Target, a bacterial 3-oxoacyl-[acyl-carrier-protein] reductase: MENSDYRTVLVTGAASGIGRNIAEAFLRDGSKVHICDSSEPFVSDFLEANPMATATIADVSDNDGVERTFEDLEKHYGGLDTLILNAGIAGPTGAVEEITTDEWERCLAVNLSGSFYLVRLAVPLLKQRGSGCIITIASNAGLFGCPYRSPYVASKWAMIGLMKTWAMELGPHNIRVNAVCPTAVEGPRIEGVIARDAEKRDLTTKEIRDVYERQSSMRTFVTADDVSEMVLFIASDRCARISGQAIAVDGNTETLANWLDN

Starting design, an 84-residue minibinder: GSSSSSSDDDDEDDVRAQLYFYAKKLGLSLDDADSGSASSSSSSSSDDDDDDYEAYVDALMKKFTLIELQRIAIELYRAYKRSR

Structure prediction before any mutation:
């Protein structure tokens, strides 16, 4: 269809949190949006608030669920212009020897394998369009080491490597591939991370929040809107020559060290 | 403790974080919203204590199924968005 105002976008993990904020930002911008998310109640609420959007209930670590997502996407829209890889879990917080192998495998299955499953099915559709954009929502934990977060760090660093590789492969097909690397984004996920860390260290959540805020030169977390604005910009024609980049939205992360005595 | 890597365990961790976050941001439990008491939002009652929010969320997690908890979290989210 020749309507440049109606770009088709898939956002994963998009029924709540940052992913929902991104999906709703694309909708306000006039895009056609399909989401996937594992939570039926959150998906139902998303669709109630956004009746023009469509959704698949799926866990991205389940390849059959990813296949259903693309079947539904093709049925509704016939193609794809932009893929936002946002589905992910925080993973365990703990010393490396205390993290179980099941916790390790689960974090990698969602954050890393699920992203691969999505990209391998998205690429033929993007190539068929003759242009496209893939954005992974990574993290500053994909650019730095982060104590107590081994599976999350591994998954996010791997996604930076894959993003750069895919940018090389897909560049000849006019498909741009980038990563947005936020610091802590205000919301339930970071509060859960802070709470678990505070419990493990027997400190208040305020003390732990102060540690995490000091990791950034601007001494702040970012908002879901800060992330969404960068995502929309990177997806736009104004970023036509931006590919293969890890772009931080973080107020300048200096370190992810989280010691109290540093 | 140890944690399971199943998808239900991840969803339970996620919904717990949401319930805690929104209850804390609203300054009220779900029951406090029904009571209509102004003292529950601004007074020094247990609503400002992190342990009280955790205890309330723990009670919800024991009482309700994952689907019910997600729906409670949605109600708190909607209330939070209206208060913003």
């Amino acid at each position: 269809m020749e309507n440049s105002d109606y770009r088709t976008v898939l956002v994963t993990g998009a029924a709540s949190g940052i992913g929902r904020n991104i999906a709703e930002a694309f909708l306000r911008d006039g895009s056609k949006v399909h989401i996937c998310d594992s939570s039926e109640p959150f998906v139902s609420d998303f669709l109630e608030a956004n009746p023009m959007a469509t959704a698949t209930i799926a866990d991205v670590s389940d390849n059959d669920g990813v296949e259903r997502t693309f079947e539904d996407l093709e049925k509704h829209y016939g193609g794809l212009d932009t893929l936002i890889l946002n589905a992910g879990i925080a993973g365990p917080t703990g010393a490396v020897e205390e993290i179980t192998t099941d916790e390790w495998e689960r974090c990698l299955a969602v954050n890393l394998s699920g992203s691969f499953y999505l990209v391998r099915l998205a690429v033929p559709l993007l190539k068929q369009r003759g242009s496209g954009c893939i954005i992974t929502i990574a993290s500053n934990a994909g650019l730095f080491g982060c104590p107590y977060r081994s599976p999350y760090v591994a998954s996010k660093w791997a996604m930076i490597g894959l993003m750069k590789t895919w940018a090389m492969e897909l560049g000849p097909h006019n498909i741009r591939v980038n990563a947005v690397c936020p610091t802590a984004v205000e919301g339930p996920r970071i509060e859960g991370v802070i709470a678990r860390d505070a419990e493990k260290r027997d400190l208040t959540t305020k003390e732990i929040r102060d540690v995490y805020e000091r990791q950034s030169s601007m001494r702040t977390f970012v908002t879901a809107d800060d992330v969404s604005e960068m995502v929309l910009f990177i997806a736009s024609d104004r970023c036509a020559r931006i590919s293969g980049q890890a772009i931080a939205v973080d107020g300048n992360t200096e370190t992810l060290a989280n010691w109290l005595d540093n | 403790g140890s944690s399971s890597s199943s998808s239900d365990d991840d969803d339970e961790d996620d919904v717990r974080a949401q319930l805690y976050f929104y209850a804390k941001k609203l300054g009220l439990s779900l029951d406090d919203a029904d009571s209509g008491s102004a003292s529950s939002s601004s007074s020094s009652s247990s609503d400002d204590d992190d342990d009280d929010y955790e205890a309330y969320v723990d009670a919800l997690m024991k009482k309700f199924t994952l689907i019910e908890l997600q729906r409670i979290a949605i109600e708190l989210y909607r209330a939070y968005k209206r208060s913003r």

The site combined a nonpolar patch at target Pro41 and Phe42, a second around Pro188, and charged residues including Asp45, Glu48, Asp59, Arg106 and Arg196. The binder's first helix lay against Pro188 and reached Arg106, while its fourth covered Pro41 and Phe42. All structures and outcomes here are model predictions, and experiments might show otherwise.

## Variant 1: A17I/Y77L

A17I/Y77L was expected to be a weaker binder than the starting design. Binder Ala17 had rested on target Pro188, and Tyr77 on target Arg20. The variant could not be placed reliably, so its contacts offered no explanation.

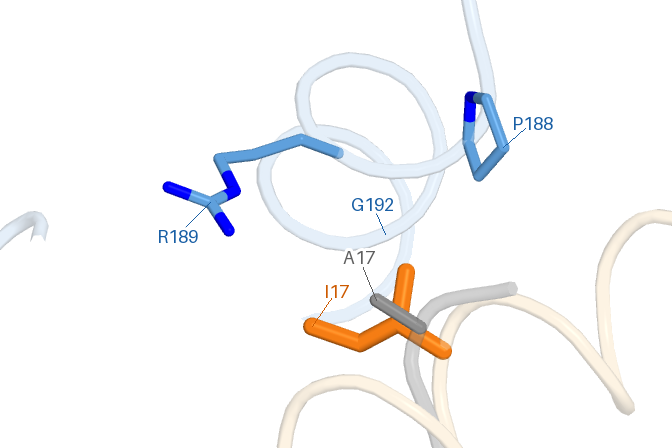
A17I near target Pro188, Arg189 and Gly192, with the old side chain gray, the new one orange and target residues blue. Dashes in these pictures mark polar contacts in a single prediction; the description keeps to bonds found in a majority of the models.

## Variant 2: Q70A/Y77D

Q70A/Y77D was predicted to be deleterious. Binder Gln70 had hydrogen-bonded to target Ser39 and touched Pro41 and Phe42. Shrinking it and removing the Tyr77 ring may have cost packing, though the new binding mode was uncertain.

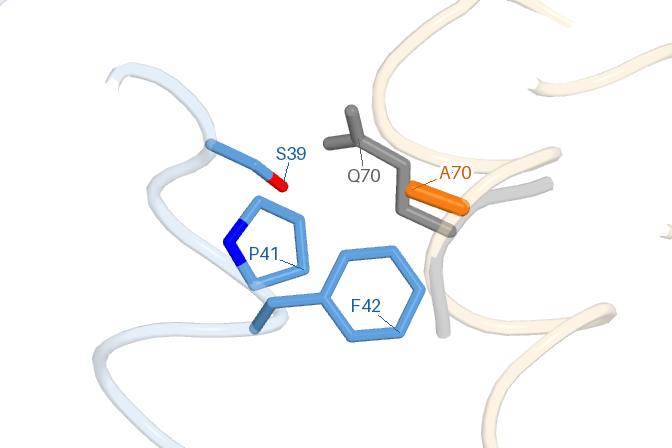
Q70A with target Ser39, Pro41 and Phe42.

## Variant 3: Q18L/I74R

Q18L/I74R gave a far poorer predicted binder. Binder Gln18 had spanned target Phe42 and Pro188, while Ile74 covered Pro41, Phe42 and Asp45. A long, charged arginine may suit that largely nonpolar spot badly, but no dependable pose emerged to check this.

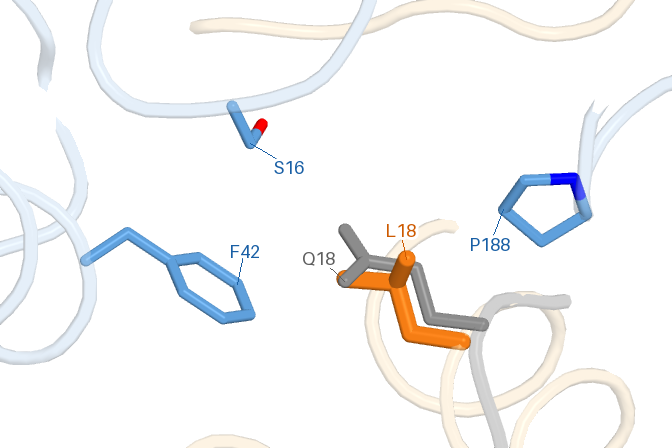
Q18L with target Ser16, Phe42 and Pro188.

## Variant 4: S3Y/Y22Q

With S3Y/Y22Q, the modelled interface deteriorated. Binder Ser3, in a loop, had no lasting contact, whereas Tyr22 lay against target Pro188. Losing that ring was a plausible cause, although the variant's placement was unreliable.

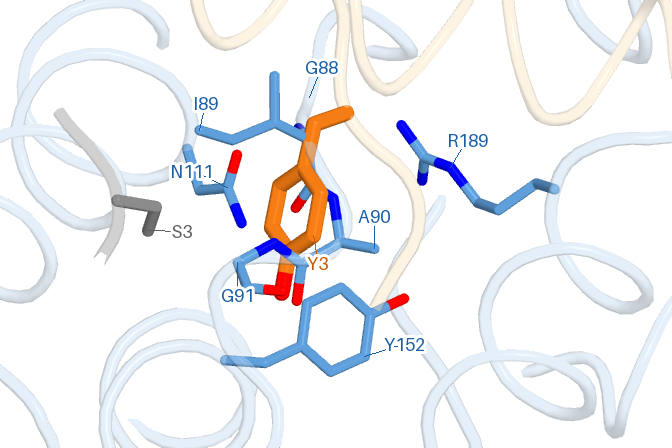
S3Y overlaid on the earlier pose, near target residues including Ile89, Tyr152 and Arg189.

## Variant 5: A17D/Y20R

A17D/Y20R was expected to be a stronger binder and became the running best. Binder Asp17 kept alanine's contact with target Pro188 and added a salt bridge to Arg196. Binder Arg20, replacing a tyrosine with no steady contact, put a like charge near that same arginine. The bridge seemed the likelier benefit, but neither substitution was tested alone.

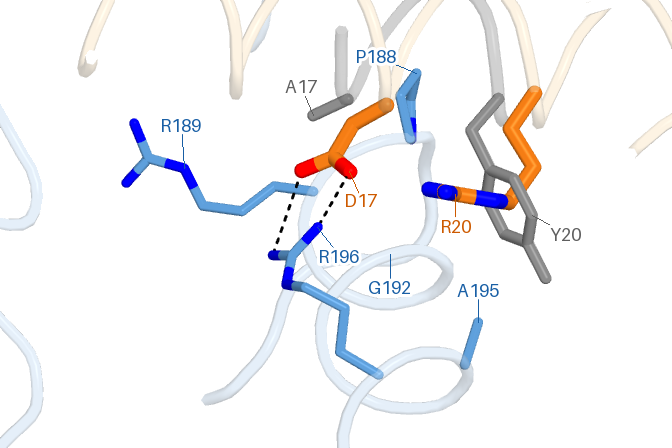
A17D/Y20R with target Pro188, Arg189, Gly192, Ala195 and Arg196.

## Variant 6: S3Y/Q70L

S3Y/Q70L was a poorer predicted binder than the running best. Binder position 3 stayed disengaged, and Leu70 only grazed target Pro41 and Phe42, where glutamine had sat firmly. The pose shifted, and binder Arg20 met target Ala195. Added hydrophobicity at position 70 apparently did not mean a better fit.

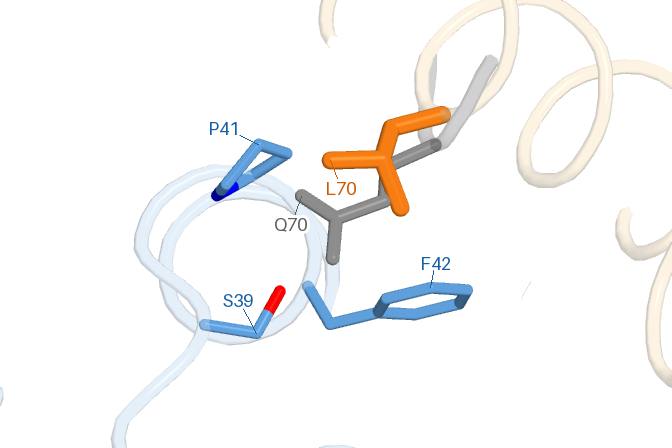
Q70L with target Ser39, Pro41 and Phe42.

## Variant 7: S3H/S5K

S3H/S5K was predicted to be neutral and was not kept. Binder His3 brushed target Asp102, while Lys5 traded serine's faint contact with Arg106 for faint ones with Asp102 and Glu103. Such glancing contacts from a loop probably added little.

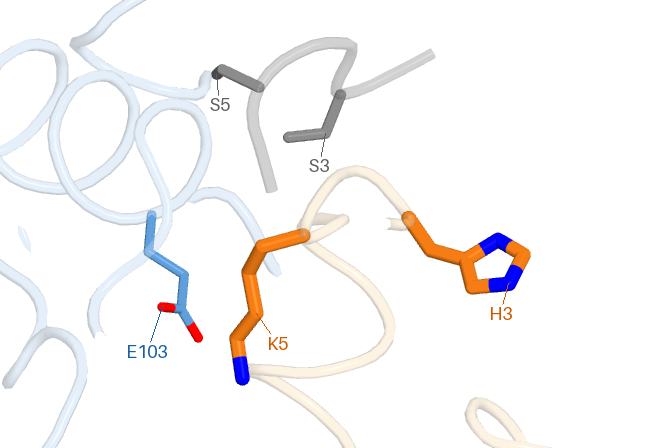
S5K and S3H near target Glu103, with the old binder overlaid on the new pose.

## Variant 8: Q18F/Q70Y

The modelled interface deteriorated with Q18F/Q70Y. Binder Phe18 reached target Phe42 as well as Pro188, and Tyr70 retained glutamine's contacts with Pro41 and Phe42. However, binder Tyr22 lost Pro188 and Ile67 lost Pro41, suggesting that the bulkier rings held their neighbors off the surface.

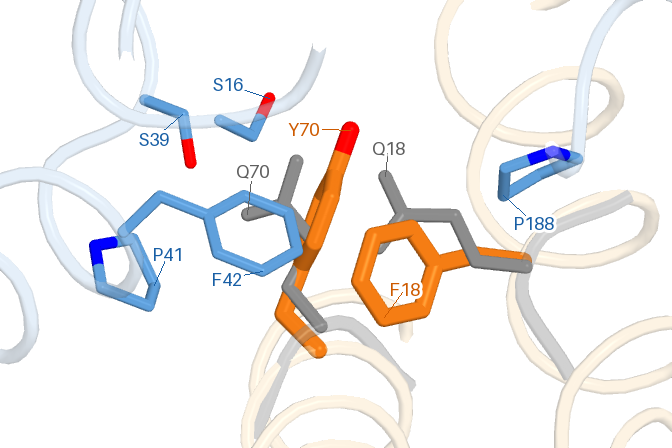
Q70Y and Q18F with target Ser16, Ser39, Pro41, Phe42 and Pro188.

## Variant 9: S6P/I74V

S6P/I74V was predicted to be beneficial and took over as the running best. Binder Pro6, like serine, only skimmed target Arg106, and Val74 preserved isoleucine's contacts with Pro41, Phe42 and Asp45. Binder Asp10 and Tyr77 settled against target Arg106 and Arg20, respectively, while Gln70 lost Phe42. The smaller valine may have allowed closer seating, or proline may have steadied the start of the first helix.

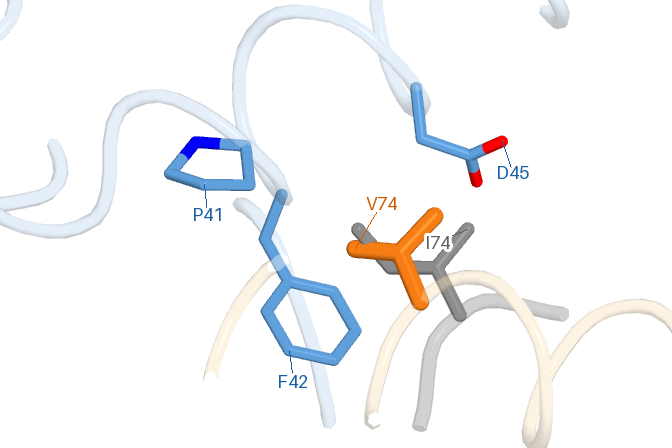
I74V with target Pro41, Phe42 and Asp45.

## Variant 10: F21Y/D47S

F21Y/D47S left the modelled interface about the same and was set aside. Binder Tyr21 lay against target Gly187, Pro188 and Glu191 just as phenylalanine had, so the hydroxyl seemed tolerated. Position 47, in the third helix, had no steady contact either way.

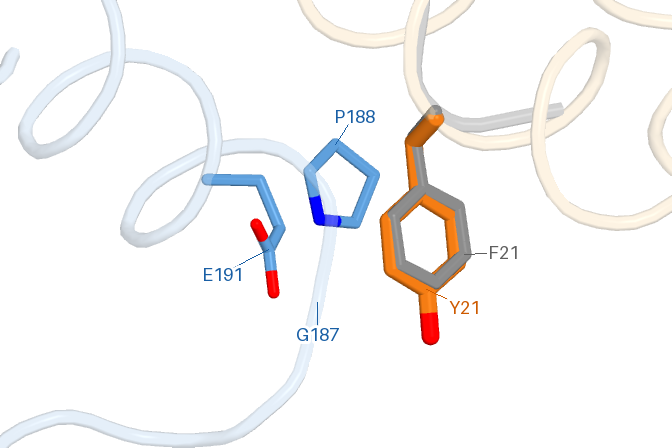
F21Y with target Gly187, Pro188 and Glu191.

## Variant 11: D13E/D48V

D13E/D48V was an equally good predicted binder, and the running best stood. The longer binder Glu13 formed a salt bridge with target Arg196 that aspartate had not, while position 48 remained disengaged. Since Asp17 already paired with Arg196, a second acid may have been redundant.

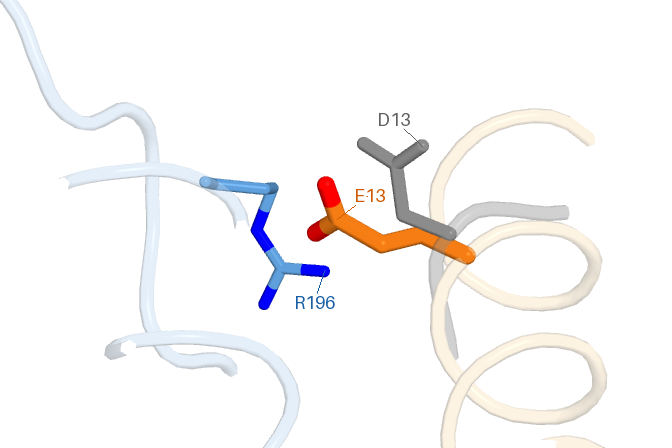
D13E with target Arg196.

## Variant 12: D17Q/Q70E

D17Q/Q70E was expected to be a much weaker binder. Binder Gln17 touched target Pro188 and Gly192 but gave up the Arg196 salt bridge, and Tyr22 came off Pro188. Glu70 still met Pro41, but brought a negative charge to an already acidic stretch of the target. Either charge change could have contributed.

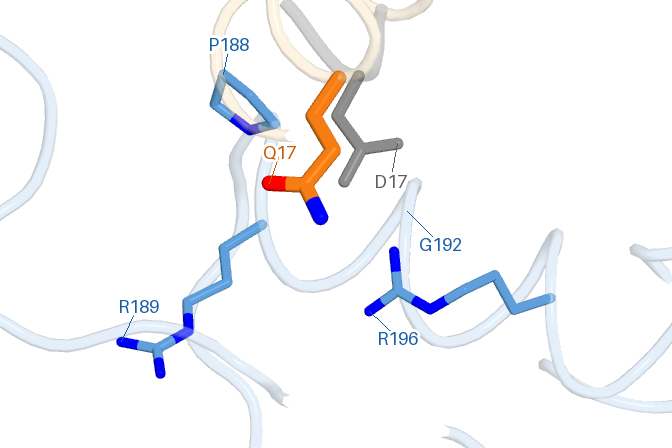
D17Q with target Pro188, Arg189, Gly192 and Arg196.

## Variant 13: F21W/A73W

F21W/A73W was predicted to be deleterious. Both tryptophans kept the old contacts, binder Trp21 with target Gly187, Pro188 and Glu191, and Trp73 with Phe42. Yet binder Asp10 lost Ile89 and Arg106, salt bridge included, as though the extra bulk had levered it away.

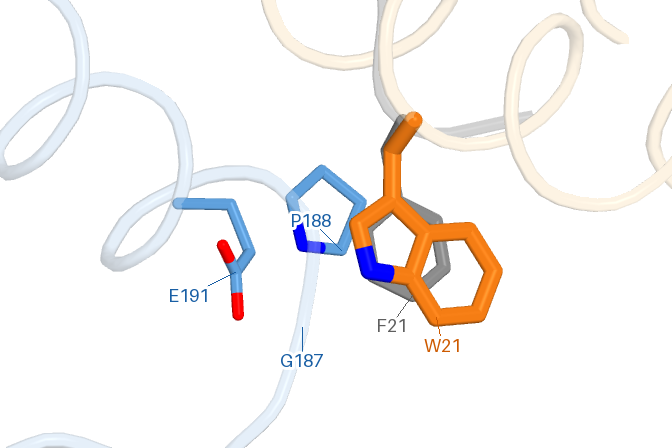
F21W with target Gly187, Pro188 and Glu191.

## Variant 14: R20N/Y22L

R20N/Y22L made a poorer predicted binder. Binder Asn20 removed the like charge near target Arg196 but also lost arginine's contact with Ala195, and Leu22 did not maintain tyrosine's hold on Pro188. The lost packing presumably outweighed any electrostatic relief.

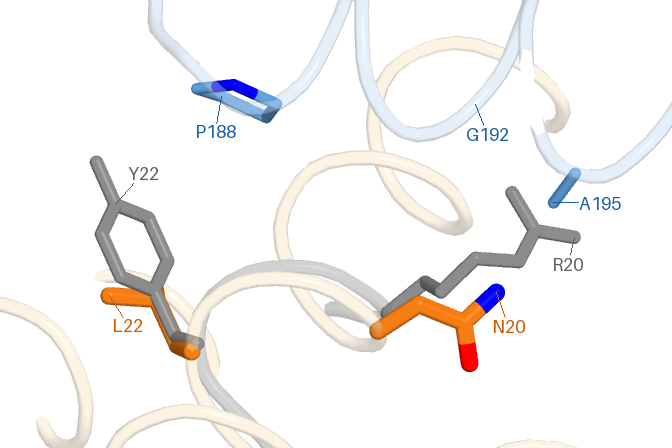
R20N/Y22L with target Pro188, Gly192 and Ala195.

## Variant 15: D11K/F21Y

With D11K/F21Y the modelled interface improved, giving a new running best. Binder Asp11 had made no steady contact, whereas Lys11 formed a salt bridge with target Asp59, despite lying near the positive Arg106. Tyr21 kept phenylalanine's contacts. Because F21Y had been part of a neutral pair in variant 10, the lysine was the likelier contributor.

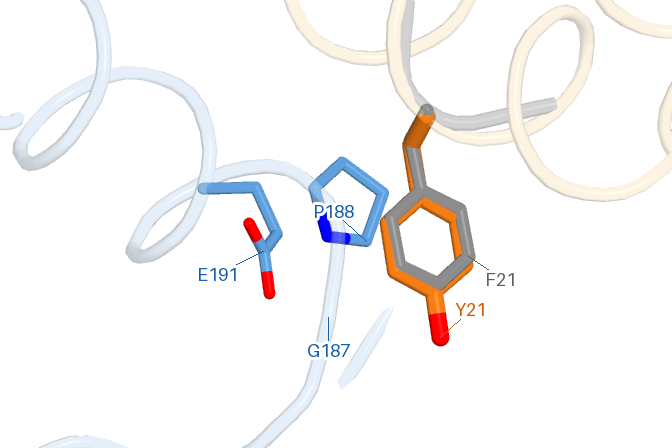
F21Y with target Gly187, Pro188 and Glu191.

## Variant 16: D10L/Y22I

D10L/Y22I was predicted to be strongly deleterious. Binder Leu10 still touched target Ile89 and Arg106 but could not keep aspartate's salt bridge, and Ile22 lost Pro188. Binder Tyr77 also left target Arg20. A regained hydrogen bond from Gln70 to target Ser39 evidently did not compensate.

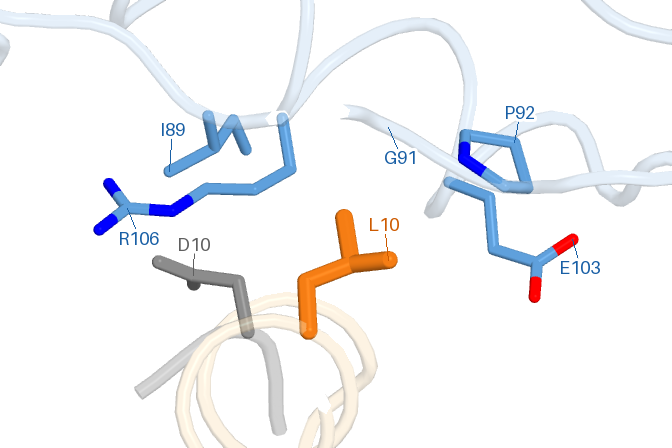
D10L with target Ile89, Gly91, Pro92, Glu103 and Arg106.

## The overall best and what the target favored

Variant 15 was the best design, carrying S6P/D11K/A17D/Y20R/F21Y/I74V. It was a far better predicted binder than the start, with a confidently modelled interface.

Final sequence: GSSSSPSDDDKEDDVRDQLRYYAKKLGLSLDDADSGSASSSSSSSSDDDDDDYEAYVDALMKKFTLIELQRIAVELYRAYKRSR

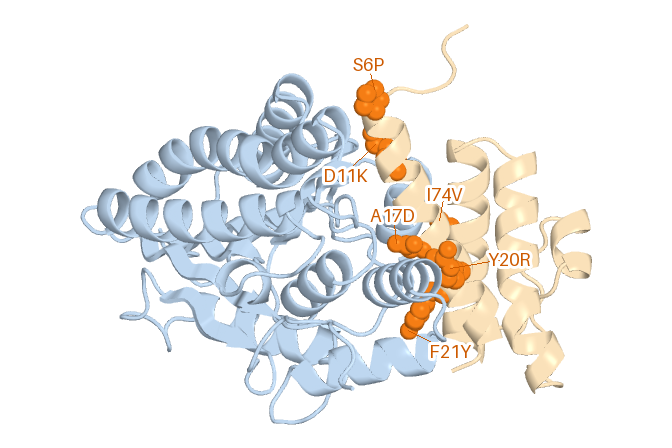
The final complex, with the target pale blue, the binder pale orange and side chains that differ from the start as orange spheres.

The predictions favored complementary charges along the first helix: binder Asp10 against target Arg106, Lys11 against Asp59, and Asp17 against Arg196. Binder Arg78, never varied, added salt bridges to Asp45 and Glu48. A long arginine at binder position 20 was tolerated and reached target Ala195.

Around target Pro188, they favored phenylalanine or tyrosine at binder position 21, tyrosine at 22 and glutamine at 18, which finally also hydrogen-bonded to Ser16. Over target Pro41 and Phe42, they favored compact nonpolar residues, Ala73 and Val74, flanked by Ile67, Gln70 and Tyr77.

Since substitutions came in pairs, individual blame remained an inference. Still, the predictions argued against removing the acids at binder positions 10 and 17, replacing Gln70, Tyr22 or Tyr77, putting arginine at 74, or crowding positions 18, 21 and 73 with bigger rings.